# Redesigning a nanobody against a Dabb family protein

The surface this nanobody covers on its target, a Dabb family protein from Micrococcales, takes in a helix, a strand and neighboring loops. All structures and binding effects here are computed estimates, untested by experiment.

Target sequence: MTAVRHTVAFALPHPPDSAEEAAFLADARRLATIPGVEGFVVLRADGGELPLALSMEFADRDAYAAYDADPLHRDFVERRWLPTVTAFQEADFAVVPPPSALG

Starting nanobody: QVQLQESGGGLVQPGGSLRLSCTASESIDSLLFIGWYRQISGKERELVARIYTDDGRADYSDSVKGRFTITRDNTKNTVYLQMNSLKRGDTAVYYCNALRKSEYYGRLIWGQGTQVTVSS

Co-folded model of the target and the binder:
């Protein structure tokens, strides 16, 4: 099994630190409550065209697929993501584990 | 950049019909989906209907099922929303909307909106 890090950079039509941005991000943070989501963070870019990102980790591809199908995630996509986000870039990574650390 | 242009809005009596059009500036087949959202005054935009370009399947909101039909004409890069049995609650600005997605990148595209008013 290989852990997966799912990251999506995105843009909103709202100014940084606006009430509208904060409300969107509050709704996005509810995704962290979905079973199997670990290490959920909201990020600001240090440059580039997509100023925000969500990033989260799953123990394996099955956990990621369950998240993708979860009703809370599907509702967020339909009611918040698609009507609000202007552009996005997904990046999924297989986690490269550290070497077995203890001698 | 894909651009979307709506037309066909207007004033209609309850029980009447309207047909909205949305023309894309490039082939509809380059879009993952294209369809319609609406914004009722004082509310957030909500899905009305969309059509997926790969298999032609359509999604409708529960509030319009049986009354509205989305279709496309690829030769004109146009989708249509046939709106029958209109109710006062259908009064809204209707926006054409599309997702252009290649592999991992997505761009959501919106038209300017067309007003539909159901009133006597």
């Amino acid at each position: 099994m290989t852990a997966v890090r799912h990251t999506v950079a995105f843009a909103l039509p709202h100014p940084p630190d606006s009430a509208e941005e904060a409300a969107f991000l509050a709704d996005a943070r509810r995704l962290a409550t979905i079973p199997g989501v670990e290490g959920f963070v909201v990020l600001r870019a240090d440059g580039g065209e997509l100023p925000l990102a969500l990033s989260m980790e799953f123990a394996d591809r099955d956990a990621y697929a369950a998240y993708d199908a979860d009703p809370l995630h599907r509702d967020f996509v339909e009611r918040r993501w698609l009507p609000t986000v202007t552009a996005f870039q997904e990046a999924d990574f297989a986690v490269v584990p550290p070497p077995s650390a203890l001698g | 950049q894909v651009q979307l242009q709506e037309s066909g809005g207007g004033l209609v009596q309850p029980g009447g019909s309207l047909r909205l059009s949305c023309t894309a500036s490039e082939s509809i087949d380059s879009l993952l989906f294209i369809g319609w959202y609406r914004q009722i005054s004082g509310k957030e935009r909500e899905l009305v209907a969309r059509i997926y370009t790969d298999d032609g399947r359509a999604d409708y909101s529960d509030s319009v099922k049986g009354r509205f039909t989305i279709t496309r004409d690829n030769t004109k890069n146009t989708v249509y929303l046939q709106m029958n049995s209109l109710k006062r609650g259908d009064t809204a600005v209707y926006y054409c909307n599309a997702l252009r997605k290649s592999e991992y990148y997505g761009r959501l595209i919106w038209g300017q909106g067309t007003q539909v008013t159901v009133s006597s």

Numbering runs sequentially along each chain, without an antibody scheme. At the start, the binder's CDR3 loop makes backbone hydrogen bonds to target Thr86, Phe88 and Glu90, while its CDR1, CDR2 and framework meet target Glu78, Leu82 and Pro83. Each round changes the baseline, the best design so far.

## p.Leu99Glu + p.Leu108Phe

Does p.Leu99Glu + p.Leu108Phe tend to improve or spoil binding? It is predicted to spoil it badly, so the baseline stands. In CDR3, Leu99 rests against target Phe88, and Leu108 against target Leu82 and Val85. The variant cannot be placed reliably. A charge beside an aromatic ring or extra bulk at 108 could be responsible.

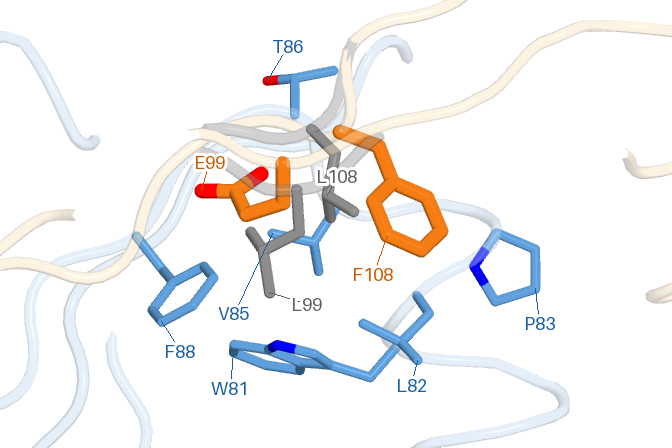
p.Leu99Glu + p.Leu108Phe laid onto the earlier pose near target Leu82, Val85 and Phe88, with old side chains gray, new ones orange and target residues blue. In every panel, a dashed line is a polar contact in that particular model; the text goes by what most predictions agree on, which may be fewer bonds.

## p.Arg50Tyr

True or false: p.Arg50Tyr would cost the binder some binding? True, the predicted loss is large, and the change is dropped. Arg50 in CDR2 forms a salt bridge with Glu78 on the target's helix. Uncharged tyrosine cannot replace that pairing, which may be why the model finds no dependable binding position.

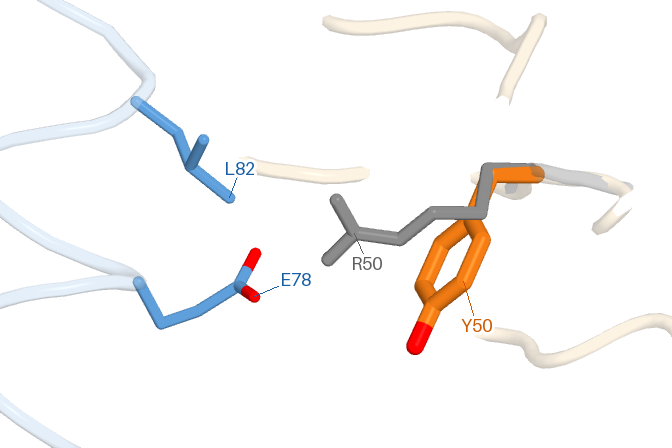
p.Arg50Tyr laid onto the earlier pose beside target Glu78 and Leu82.

## p.Gly106Trp

Does p.Gly106Trp make the binder stick better? Yes, predicted binding improves, and this becomes the baseline. CDR3's Gly106 offers target Phe88 only a backbone hydrogen bond. Tryptophan keeps it and lays a broad ring against that residue, probably burying more nonpolar surface.

Other contacts shift too. Binder Tyr105 reaches target Glu49 and Leu50, and binder Glu44 pairs with target Arg79. Binder Lys101 lets go of target Phe88 and Glu90, and binder Tyr104 loses its backbone bond to Glu90.

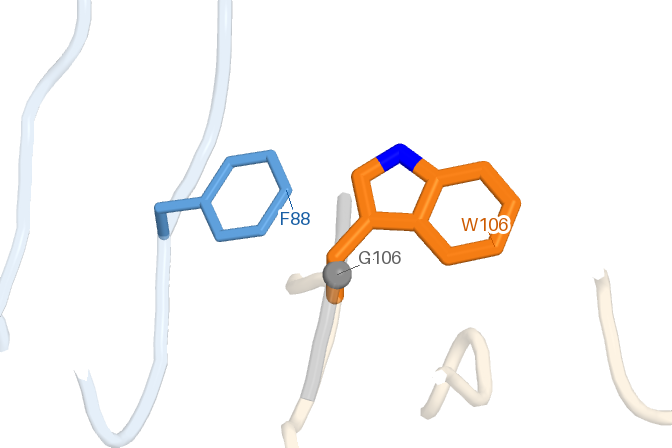
p.Gly106Trp beside target Phe88.

## p.Leu32Tyr + p.Tyr104Gly

Does p.Leu32Tyr + p.Tyr104Gly help or harm binding? The model says it helps, and both changes carry forward. Position 32 in CDR1 has no steady target contact either way. At CDR3 position 104, glycine keeps the backbone hydrogen bond that tyrosine now makes to target Gln89. Binder Glu44 loses its salt bridge to target Arg79. These contacts do not explain the gain, and neither change can claim it alone.

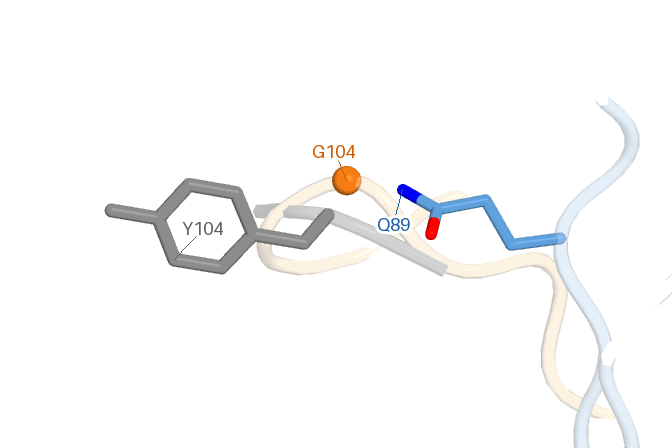
p.Tyr104Gly beside target Gln89.

## p.Arg107Tyr

True or false: p.Arg107Tyr would weaken binding? False; predicted binding is about the same, and the baseline keeps arginine. This CDR3 position trades a salt bridge with target Glu49 for a ring against target Ala87. The new contact may offset the lost one.

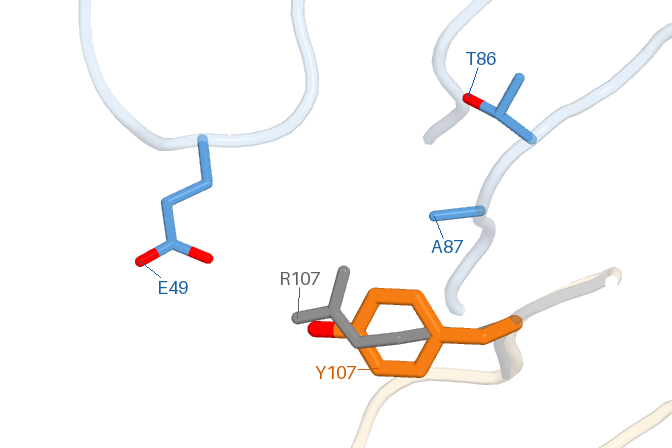
p.Arg107Tyr near target Glu49, Thr86 and Ala87.

## p.Leu108Asn

Would p.Leu108Asn tighten the binder's hold? No, it is expected to loosen it, so leucine stays. Asparagine preserves the backbone bond to target Thr86 and adds contact with that residue. It also replaces leucine's nonpolar contact with target Leu82 and Val85 by hydrogen bonds to their backbones. These apparently do not repay the cost of taking a polar group out of water.

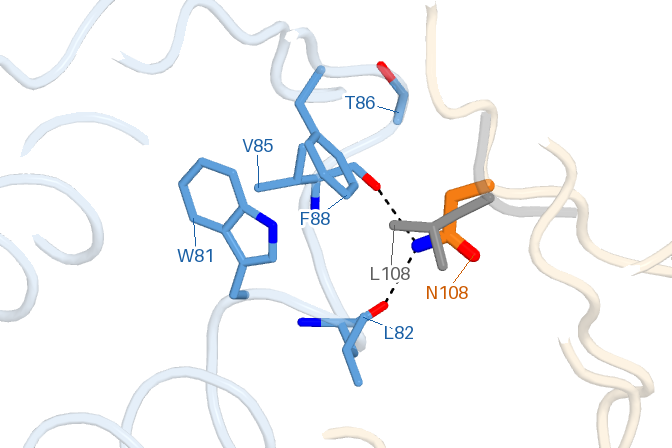
p.Leu108Asn among target Leu82, Val85 and Thr86.

## p.Phe33Trp + p.Arg50Lys

Which way does p.Phe33Trp + p.Arg50Lys move binding? Downward in the prediction, and neither change is kept. Tryptophan in CDR1 meets target Leu82 as phenylalanine does. Lysine, though positive, loses the salt bridge to target Glu78 and only grazes Leu82. Arginine's longer reach may matter, but the paired change leaves the cause open.

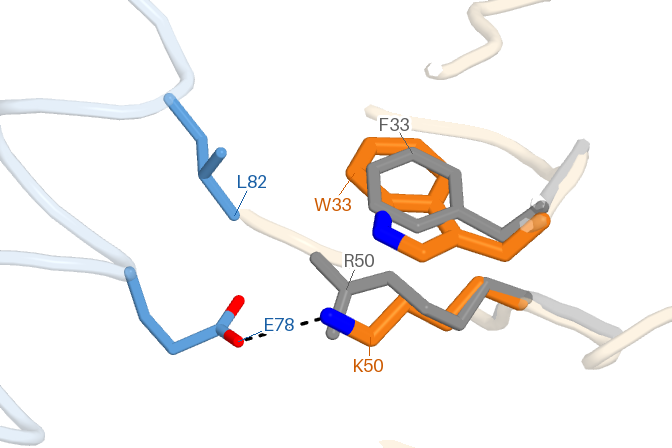
p.Phe33Trp + p.Arg50Lys near target Glu78 and Leu82.

## p.Gly104Ser + p.Tyr105Arg

True or false: p.Gly104Ser + p.Tyr105Arg would sacrifice binding? True, modeled binding falls, and the baseline holds. Serine hydrogen-bonds to target Gln89 in place of glycine's backbone. Tyr105 in CDR3 lies against target Glu49, Leu50 and Gln89; arginine forms a salt bridge with Glu49 and keeps Leu50 but leaves Gln89. Either altered contact with Gln89 might outweigh the added charge pair.

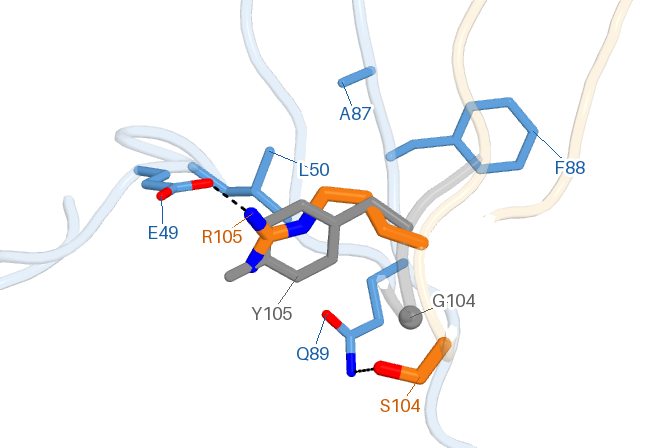
p.Gly104Ser + p.Tyr105Arg near target Glu49, Leu50 and Gln89.

## p.Leu108Trp

Does p.Leu108Trp give a firmer grip? No, predicted binding is far worse, and the change is discarded. Leucine nestles against target Leu82 and Val85 while its backbone bonds to target Thr86. With tryptophan, no trustworthy arrangement emerges, suggesting that this spot has too little room for a double ring.

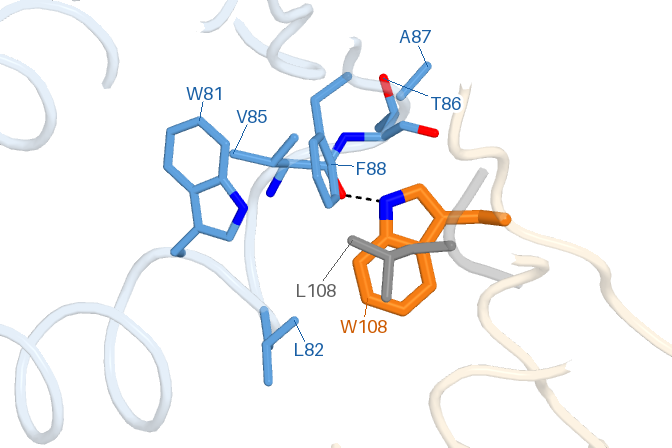
p.Leu108Trp near target Leu82, Val85 and Thr86.

## p.Tyr105Ile

Does p.Tyr105Ile tend to improve or spoil binding? It improves it in the model, giving a new baseline. Isoleucine gives up tyrosine's contact with target Glu49 but stays against target Leu50 and Gln89. A compact nonpolar side chain may fit Leu50 better, and branching near the backbone favors the extended shape used in strand pairing.

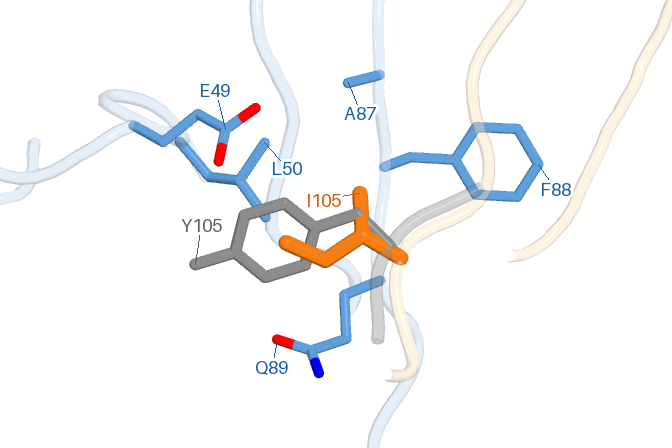
p.Tyr105Ile near target Glu49, Leu50 and Gln89.

## p.Gly104Val

True or false: p.Gly104Val would give up some binding? True, a loss is predicted, so glycine remains. Valine touches target Gln89 but lacks glycine's backbone hydrogen bond to it, and binder Ile105 loses contact with Gln89 too. The branched side chain may push this part of the loop out of position.

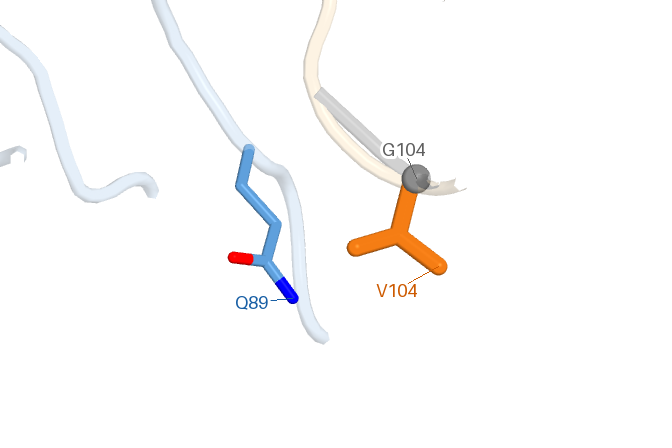
p.Gly104Val beside target Gln89.

## p.Glu103Asn

Does p.Glu103Asn make the binder stick better? No, computed binding stays roughly level, and the baseline is unchanged. Neither residue at this CDR3 position touches the target steadily, which probably explains why removing the charge matters little.

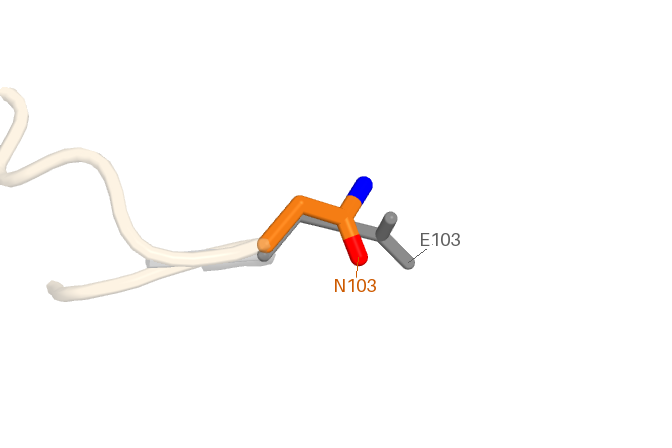
p.Glu103Asn, with no target residue close enough to draw.

## p.Trp106Val

Does p.Trp106Val help or harm binding? It is predicted to harm it greatly, and tryptophan stays. Valine retains both the backbone bond and side-chain contact with target Phe88, but binder Gly104 loses its hydrogen bond to target Gln89. The larger ring may cover Phe88 more fully and steady the neighboring loop.

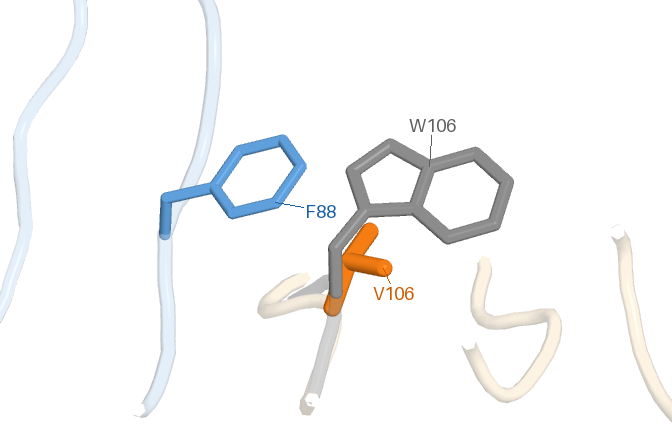
p.Trp106Val beside target Phe88.

## p.Gly104Asn

True or false: p.Gly104Asn would erode binding? False; binding is expected to hold about steady, and the baseline keeps glycine. Asparagine preserves the backbone hydrogen bond to target Gln89. Like glycine, it tolerates unusual backbone angles, which may suit this position.

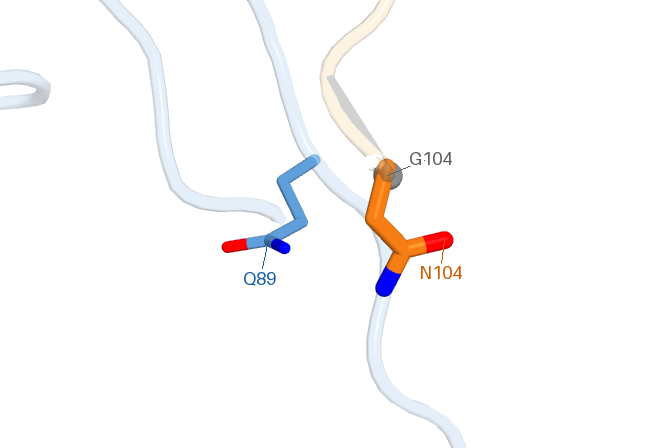
p.Gly104Asn beside target Gln89.

## p.Ile105Trp + p.Arg107Tyr

Would p.Ile105Trp + p.Arg107Tyr strengthen binding? No, the prediction is much worse, and both are set aside. Tryptophan keeps isoleucine's contacts with target Leu50 and Gln89, adding contact with target Glu49 and a hydrogen bond to Gln89. Tyrosine again swaps the Glu49 salt bridge for target Ala87. That swap alone mattered little on an earlier baseline, so tryptophan's bulk or the combination is suspect, though the contacts do not explain the drop.

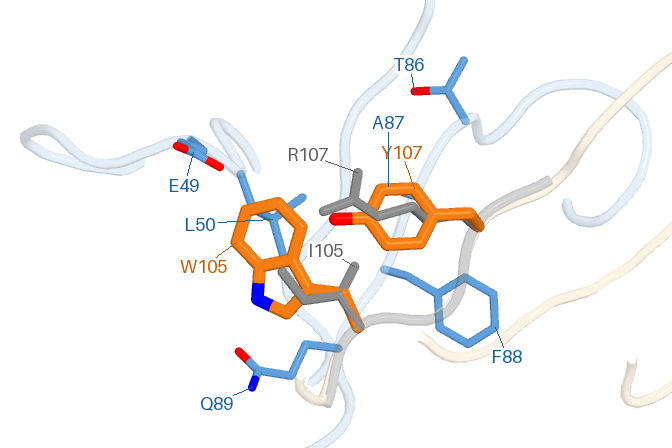
p.Ile105Trp + p.Arg107Tyr near target Glu49, Leu50, Ala87 and Gln89.

## p.Arg107Asp

What does p.Arg107Asp do to binding? It lowers it in the model, so arginine stays. Aspartate loses the salt bridge to target Glu49 and only brushes target Thr86 and Ala87, although binder Leu108 gains contact with target Phe88. Unlike tyrosine, aspartate offers little in exchange, and its charge may repel Glu49.

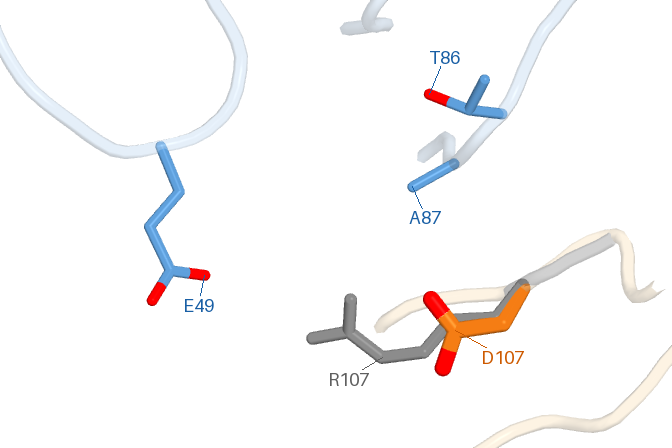
p.Arg107Asp near target Glu49, Thr86 and Ala87.

## p.Leu99Glu + p.Gly104Phe

True or false: p.Leu99Glu + p.Gly104Phe would cost binding? True, heavily by prediction, and the baseline stands. Glutamate still meets target Phe88 but puts a charge where leucine offers a nonpolar surface. Phenylalanine loses the backbone bond to target Gln89 and only skims it and Phe88. Either change could hurt, and neither is tried alone.

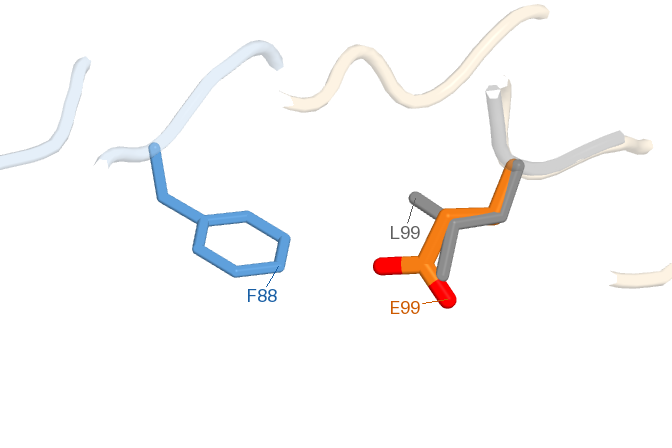
p.Leu99Glu beside target Phe88.

## p.Gly104Leu + p.Leu108Pro

Does p.Gly104Leu + p.Leu108Pro make the binder stick better? No, modeled binding falls sharply, and neither is adopted. Leu104 loses the backbone bond to target Gln89, scarcely reaching it or target Phe88. Proline, which has no backbone NH, loses the bond to target Thr86 and leaves target Leu82 and Val85 for Phe88. Binder Ile105 and Arg107 gain contact with target Ala87, apparently too little to compensate.

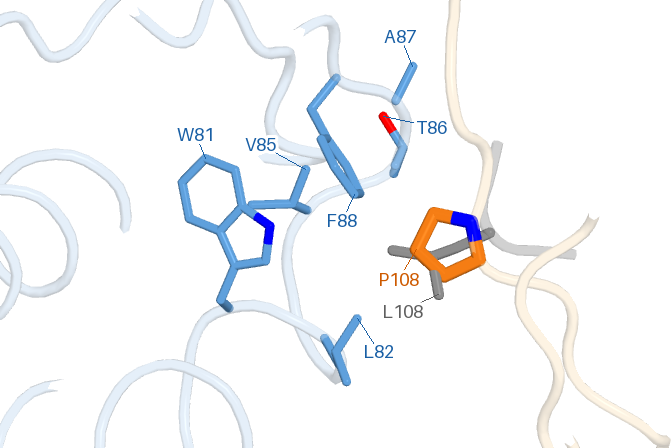
p.Leu108Pro near target Leu82, Val85, Thr86 and Phe88.

## What this target wants

The best design carries p.Leu32Tyr + p.Tyr104Gly + p.Tyr105Ile + p.Gly106Trp. It is predicted to bind far better than the start, with a confidently modeled interface.

Final nanobody: QVQLQESGGGLVQPGGSLRLSCTASESIDSLYFIGWYRQISGKERELVARIYTDDGRADYSDSVKGRFTITRDNTKNTVYLQMNSLKRGDTAVYYCNALRKSEGIWRLIWGQGTQVTVSS

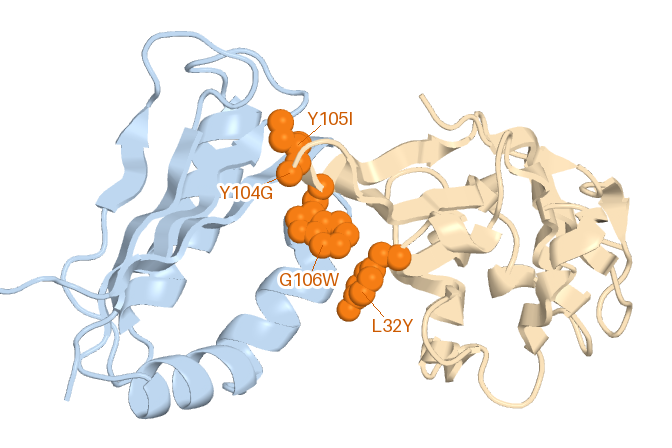
The final complex, with the target pale blue, the binder pale orange and side chains that differ from the start as orange spheres.

The predictions favor a CDR3 that bonds through its backbone to the target's strand, with side chains sized to each spot. That means a large aromatic at 106 against target Phe88, leucine at 108 against target Leu82 and Val85, and compact isoleucine at 105 against target Leu50. Glycine or asparagine suits 104, preserving the bond to target Gln89. Position 107 accepts arginine or, at least beside binder Tyr105, tyrosine. Leucine is the safer choice at 99, though it is never changed alone.

Outside CDR3, the predictions favor binder Arg50 paired with target Glu78, which binder Tyr37 and Leu47 also contact in the final model. Binder Phe33 meets target Leu82, binder Tyr37 and Trp110 meet target Pro83, and binder Glu44 pairs with target Arg80, though these supporting contacts are not tested individually.

The models argue against a bulky or polar residue at 108, a small replacement for Trp106, a negative charge at 107, and changes that break the backbone bonds or the Arg50 salt bridge. Extra polar contacts do not reliably improve predicted binding here; fit appears to matter more.